An arginine in a loop of the target, with another arginine just two positions along, was the most distinctive residue of this site. Around it lay a nonpolar patch of leucine, proline and cysteine, and a second loop bearing serines, a glutamate and a glutamine. The target was an antibiotic biosynthesis monooxygenase from a Gammaproteobacteria bacterium, possibly a single domain of it, and its partner was a 93-residue minibinder. However believable they seem, all structures and binding effects described here were computed, not measured.

Target sequence: MPIDADEEYSNAAVPKPHFAVVLVPARSRSRFSASCVEIFDSALSAMNHADPSNRKFAARVSGPSKSSEGQSIFYLLEWLDESP

Starting binder: HLNFIIDAYRAFRRKGLSDEEFIRELARLSGESPKELLRKARKGAEEGYITLDFNGPEAIENIFDLLVFIFPDFKPEDILNVLMSPEFQALLN

Predicted complex (target, then binder):
Amino acid sequence: MPIDADEEYSNAAVPKPHFAVVLVPARSRSRFSASCVEIFDSALSAMNHADPSNRKFAARVSGPSKSSEGQSIFYLLEWLDESP
Amino acid sequence: HLNFIIDAYRAFRRKGLSDEEFIRELARLSGESPKELLRKARKGAEEGYITLDFNGPEAIENIFDLLVFIFPDFKPEDILNVLMSPEFQALLN
Repeated sequence: MPIDADEEYSNAAVPKPHFAVVLVPARSRSRFSASCVEIFDSALSAMNHADPSNRKFAARVSGPSKSSEGQSIFYLLEWLDESP
Repeated sequence: HLNFIIDAYRAFRRKGLSDEEFIRELARLSGESPKELLRKARKGAEEGYITLDFNGPEAIENIFDLLVFIFPDFKPEDILNVLMSPEFQALLN
């Protein structure tokens, strides 16, 4: 018997969600270099460390993923508070 | 130490350089191989991590993404500070 979709989906290599503070230039983007991302263990901790006046915003992100040049990236899932 | 970015962009705007010639100028002023930086930038553009359009309304975002991609040893905060500096902003018009 085939395993249900949830188990089959969980076998895929899906990057983990994280709470983070992200350095963002003038406008929001959907991808970030790992060097622009600082991971936190909770949404509250990320939001407490956000600093929008210095372009740092709290987010849920997915990653890390590797580029073909070996660089680590994160994908935006959602902004937790103020957005760029 | 990052002021060469301003010098490269000034040359880009004043001389009407192409987007790829801008990358060559960045390489020249930083002491890096123009061939290698251009190869890396083209690959990043092919994969959708950067956009080679440094004159339009998205210039700051596109230049930031380029510099983070081709200069992994630079701190992104330092790059952003240069791009937001009055000297760089004056070149955007």

In the starting model, binder Arg39, Lys43 and Glu47 on helix 3 met target Ser68 and Glu69, while binder Tyr49 lay against target Arg31, Ser67 and Ile73. Binder Glu58, Glu61 and Asp65 faced the arginine loop, which carried target Arg27 and Arg29. Binder Phe64, Pro76 and Leu80 covered the patch around target Leu23, Pro25 and Cys36.

The first round, Glu61→Asp in binder helix 4, gave higher predicted affinity. The glutamate had formed a salt bridge with target Arg27 and a hydrogen bond to its backbone. Aspartate kept both, adding a hydrogen bond to the backbone of target Ala26 and a salt bridge with Arg29, although the backbone of binder Gly48 lost its hydrogen bond to target Arg31. The shorter acid apparently fitted the loop better, and this variant became the working design.

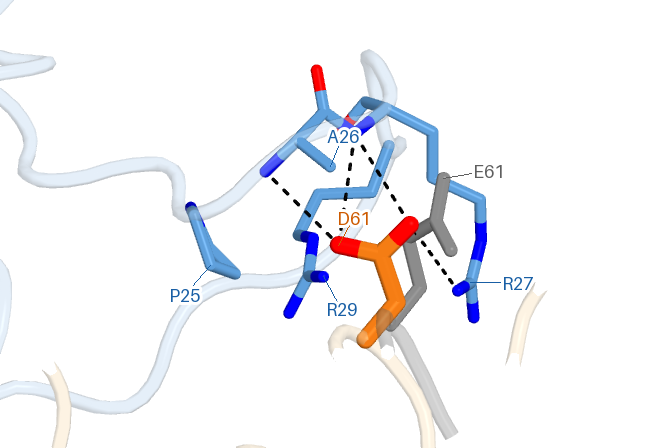
Binder Glu61→Asp, with the old side chain in gray, the new one in orange, and target Pro25, Ala26, Arg27 and Arg29 in blue. Here and below, any dashes link polar atoms that lie close in one sampled model; the text follows the consensus of the predictions, so the two can differ.

With Asp65→Ser, one turn along the same helix, predicted affinity was much lower. The aspartate had paired with target Arg29, and the serine variant could not be placed reliably on the target. A neutral hydroxyl was probably a poor substitute for the negative charge, and Asp65 stayed.

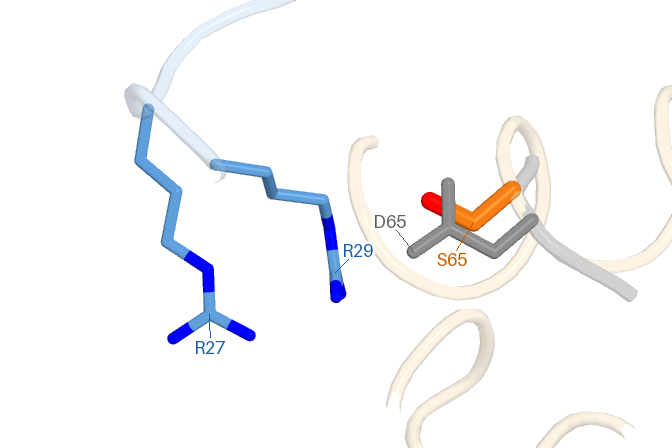
Binder Asp65→Ser beside target Arg27 and Arg29.

Pro86→Asp, in helix 6, left predicted affinity about the same. Neither residue kept up any contact with the target, consistent with a position outside the interface. The mutation was not carried forward.

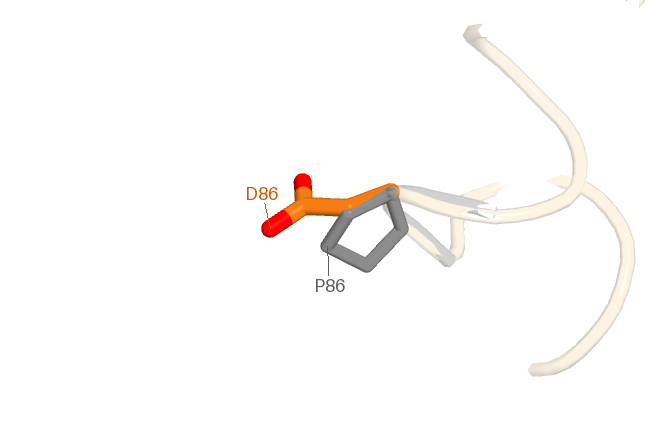
Binder Pro86→Asp, with no target residue near enough to be drawn.

Glu77→Ser, in helix 5, lowered predicted affinity. The glutamate had rested against target Leu23 and formed a salt bridge with Lys56, whereas serine only grazed Leu23. Loss of the charge pair was the likely cost, and the working design kept its glutamate.

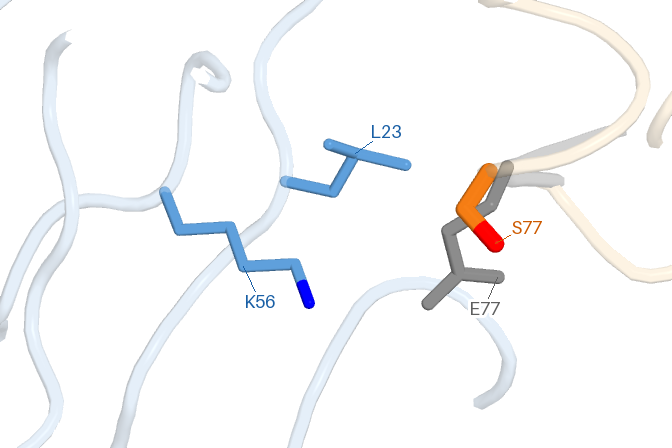
Binder Glu77→Ser with target Leu23 and Lys56.

At the same position, Glu77→Arg also gave lower predicted affinity and was set aside. Arginine lay against target Asn54 and hydrogen-bonded to its backbone, but gave up Leu23 and Lys56. Elsewhere, a hydrogen bond to target Arg31 passed from the backbone of binder Glu47 to that of Gly48. The new contacts seemingly could not replace an acid facing the lysine.

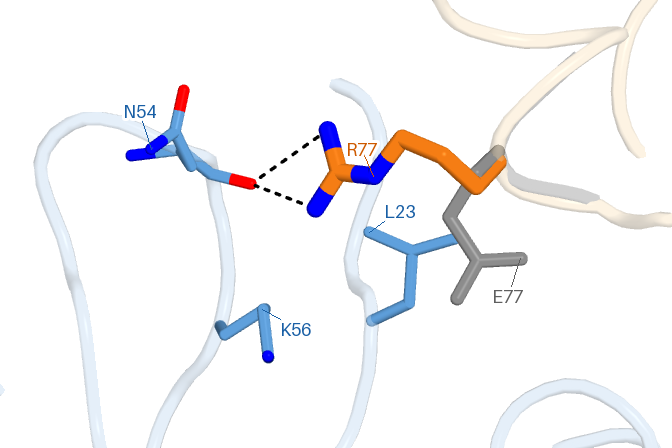
Binder Glu77→Arg with target Leu23, Asn54 and Lys56.

The next round tried Leu80→Tyr in helix 5, and predicted affinity was far lower. Leucine had nestled against target Leu23, Pro25 and Arg55. Tyrosine kept the latter two but lost Leu23, and binder Glu77 also shifted its packing from target Leu23 to Lys56. A long, flat ring with a polar tip may have fitted this patch less well than the branched leucine, which was retained.

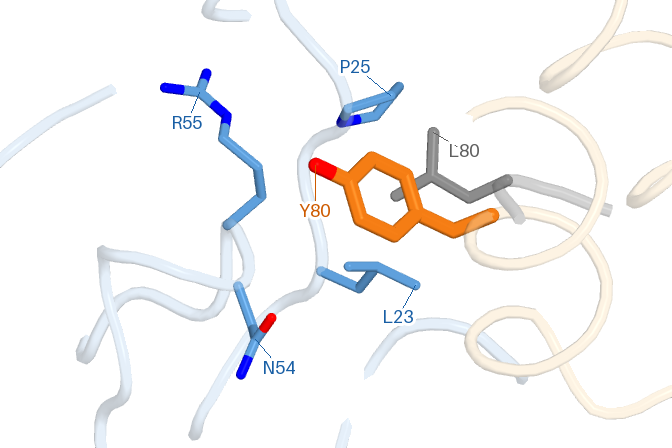
Binder Leu80→Tyr among target Leu23, Pro25, Asn54 and Arg55.

Glu58→Arg, in the loop before helix 4, raised predicted affinity. The glutamate had formed a salt bridge with target Arg27; arginine still lay against that residue but brought like charges together. Binder Gly48 regained its backbone hydrogen bond to target Arg31. Arginines can stack despite their charge, but the contacts did not clearly explain the gain. Arg58 joined Asp61 in the working design.

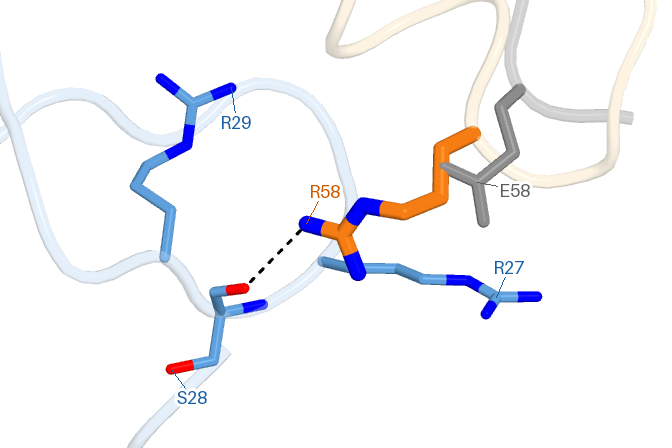
Binder Glu58→Arg beside target Arg27, Ser28 and Arg29.

With Tyr49→Arg, in the loop after helix 3, predicted affinity was much higher. Tyrosine had simply rested on target Arg31, Ser67 and Ile73. Arginine kept the Ile73 contact and hydrogen-bonded to target Ser33 and Ser67 and to the backbone of Glu69 and Gln71, while binder Phe69 lost contact with target Gln71. The hydroxyl and carbonyl oxygens here probably suited a guanidinium group, which donates hydrogen bonds in several directions. The mutation was carried forward.

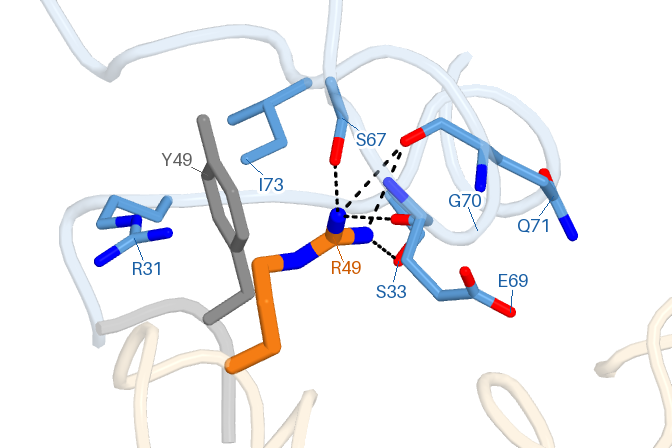
Binder Tyr49→Arg among target Arg31, Ser33, Ser67, Glu69, Gly70, Gln71 and Ile73.

Pro76→Leu, in helix 5, made predicted affinity far lower. Proline had sat against target Ser35 and Cys36, and the variant yielded no trustworthy model of the complex. Leucine may have been too bulky for that close approach, or the rigid proline may have helped shape the binder. Pro76 remained.

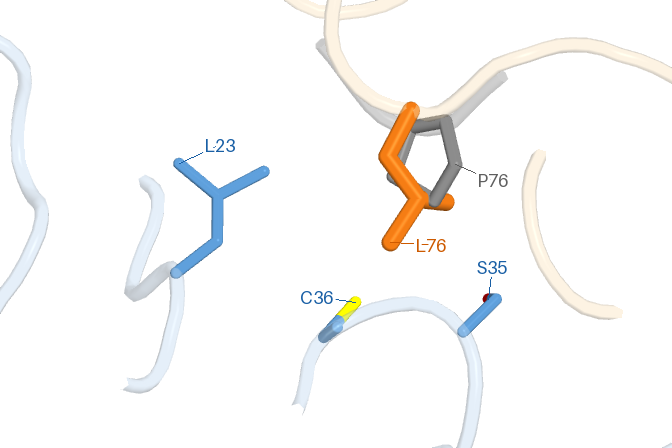
Binder Pro76→Leu, laid onto the earlier design's pose, with target Leu23, Ser35 and Cys36.

A return to helix 4 with Asp61→Ser gave much lower predicted affinity. In the working design, the aspartate hydrogen-bonded to the backbone of target Ala26 and Arg27 and paired with Arg29. With serine, the binder's placement became uncertain. A small neutral side chain presumably could not serve both backbone and arginine, and the mutation was dropped.

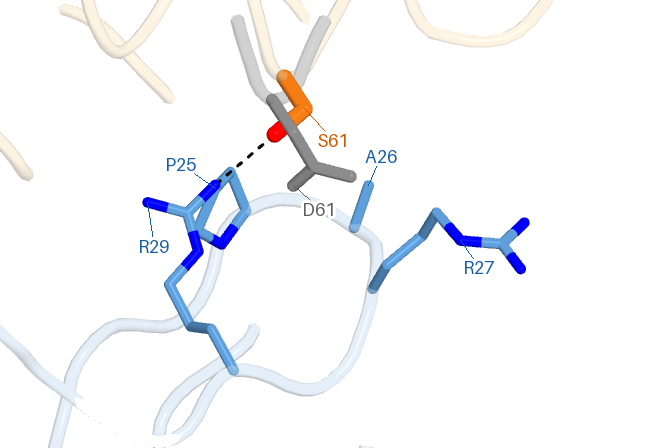
Binder Asp61→Ser with target Pro25, Ala26, Arg27 and Arg29.

When Asp61→Glu restored the starting residue, predicted affinity was lower. Glutamate touched target Ala26 but made neither the backbone hydrogen bonds nor the salt bridge with Arg29. Read alongside the serine result, this suggested that the position needed both a negative charge and a short reach. Aspartate was kept.

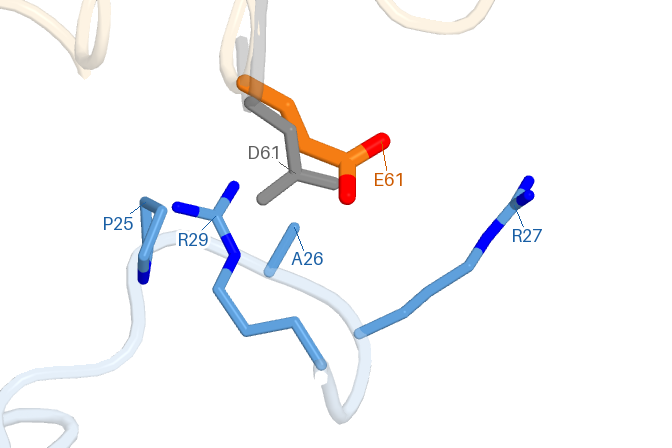
Binder Asp61→Glu with target Pro25, Ala26, Arg27 and Arg29.

Leu80→Trp sent predicted affinity far lower. Where leucine had fitted against target Leu23, Pro25 and Arg55, tryptophan gave no dependable bound arrangement. As with tyrosine, a large aromatic ring appeared to be more than the space could accept, so leucine stayed.

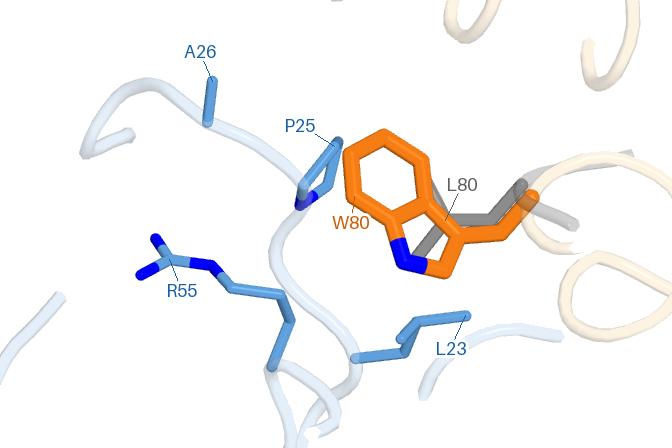
Binder Leu80→Trp among target Leu23, Pro25, Ala26 and Arg55.

For Phe69→Leu, in binder helix 4, predicted affinity came out lower. The phenyl ring had lain over target Glu69 and Gly70, while leucine merely brushed Gln71. Binder Arg49 also lost its hydrogen bond to the backbone of target Gln71. The broad ring, which was retained, may have both covered this target loop and steadied it for the arginine.

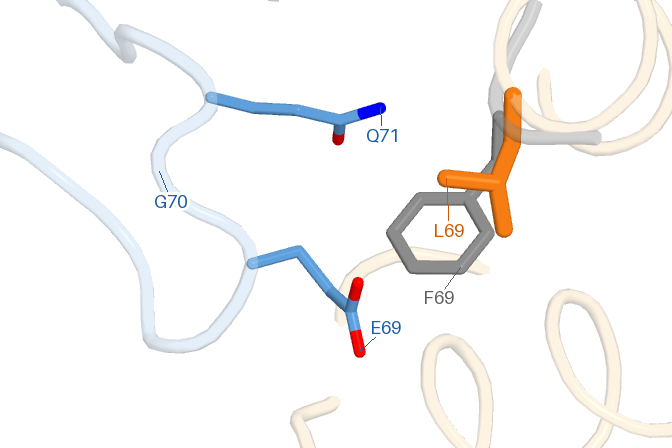
Binder Phe69→Leu beside target Glu69, Gly70 and Gln71.

Glu77→Tyr resulted in much lower predicted affinity and was discarded. Tyrosine touched target Leu23, Asn54 and Lys56 and hydrogen-bonded to Asn54, but the salt bridge with Lys56 was gone, as it had been with serine and arginine. Farther away, binder Arg49 lost its bond to the backbone of target Gln71, and binder Glu47 came near the like-charged target Glu69. Those disturbances might account for the larger penalty.

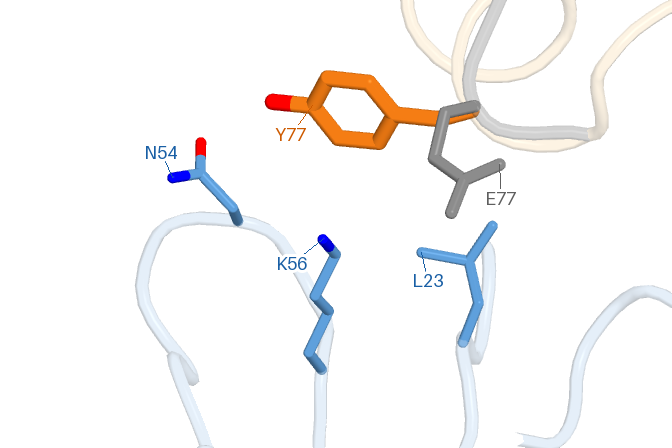
Binder Glu77→Tyr with target Leu23, Asn54 and Lys56.

With Phe64→Leu, in helix 4, predicted affinity was far lower. The phenyl ring had spanned target Leu23, Pro25 and Cys36, and the leucine variant found no convincing position on the target. Since both side chains are nonpolar, the size and flat shape of the ring were probably what mattered. Phe64 stayed in the working design.

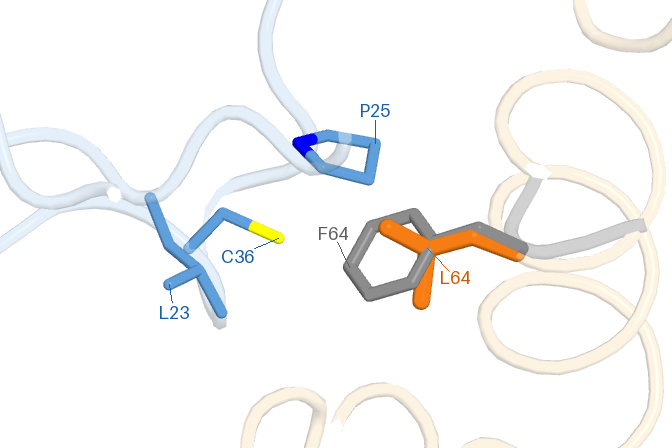
Binder Phe64→Leu, laid onto the earlier design's pose, with target Leu23, Pro25 and Cys36.

After Lys43→Leu, in helix 3, predicted affinity was essentially unchanged. Both side chains leaned on target Glu69, suggesting that lysine contributed through its hydrocarbon stem more than its charge. The working design kept the lysine.

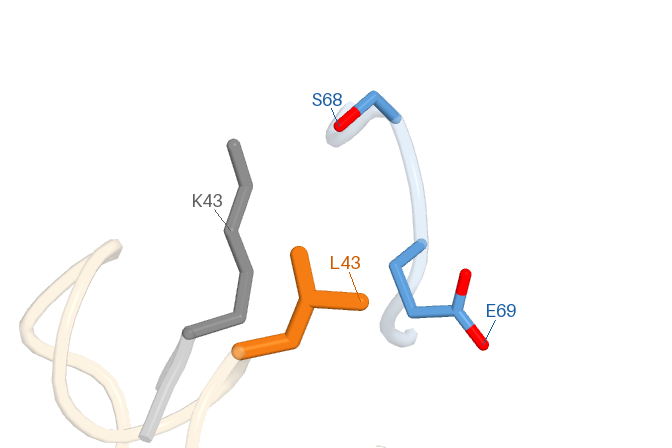
Binder Lys43→Leu beside target Ser68 and Glu69.

Arg49→Phe put a ring back in the loop after helix 3, and predicted affinity was much lower. Like the original tyrosine, phenylalanine rested on target Arg31, Ser67 and Ile73, and binder Phe69 again touched target Gln71. The hydrogen bonds to target Ser33 and Ser67 and to the backbone of Glu69 and Gln71 were all lost. That both rings trailed arginine pointed to those bonds as its advantage, and Arg49 was retained.

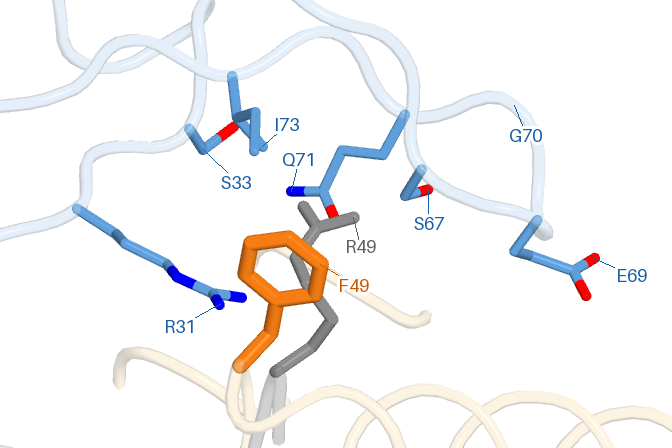
Binder Arg49→Phe among target Arg31, Ser33, Ser67, Glu69, Gly70, Gln71 and Ile73.

Pro72→Met, in the loop between helices 4 and 5, lowered predicted affinity. Proline had only skimmed target Gln71, while methionine lay more fully against it, so the contacts did not explain the loss. Proline may have stiffened the turn between these two interface helices. The mutation was not kept.

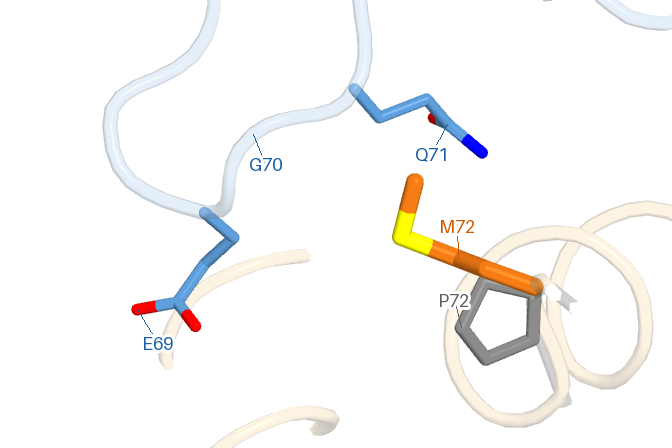
Binder Pro72→Met beside target Glu69, Gly70 and Gln71.

The best design overall carried Tyr49→Arg + Glu58→Arg + Glu61→Asp. Its predicted affinity was far higher than that of the starting binder, and its interface was modelled with confidence.

Final binder: HLNFIIDAYRAFRRKGLSDEEFIRELARLSGESPKELLRKARKGAEEGRITLDFNGPRAIDNIFDLLVFIFPDFKPEDILNVLMSPEFQALLN

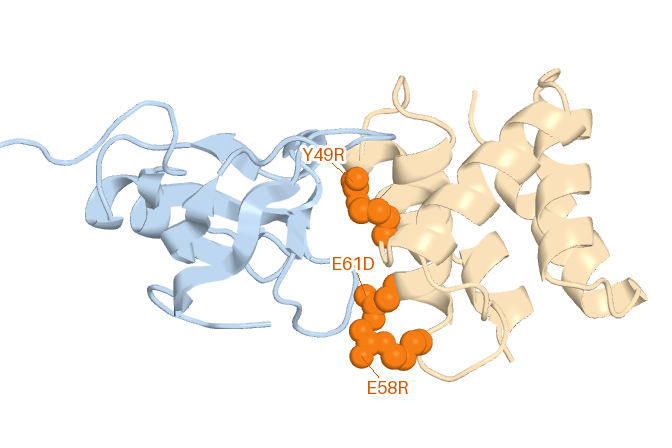
The whole final complex, with the target in pale blue, the binder in pale orange and the side chains that differ from the start as orange spheres.

Against this target, the predictions favored a binder that served three neighboring surfaces. At the arginine loop, they preferred aspartates at binder positions 61 and 65, both paired with target Arg29 and the first also bonded to the loop's backbone. Serine at either position did poorly, and even glutamate at 61 fell short. Charge matching was not a universal guide, since arginine outperformed glutamate at binder position 58, beside target Arg27. Around the target loop from Ser67 to Gln71, the predictions favored arginine over an aromatic ring at binder position 49, apparently for its hydrogen bonds, with phenylalanine rather than leucine at 69.

On the nonpolar patch, the predictions called for closely matched shapes in the binder: a phenyl ring at 64, a compact proline at 76 and a branched leucine at 80, with an acid at 77 to meet target Lys56. They disfavored leucine at binder positions 64 and 76, large aromatics at 80, neutral or positive side chains at 77, and methinine in place of the loop proline at 72. Binder positions 43 and 86 each tolerated the one mutation tried there.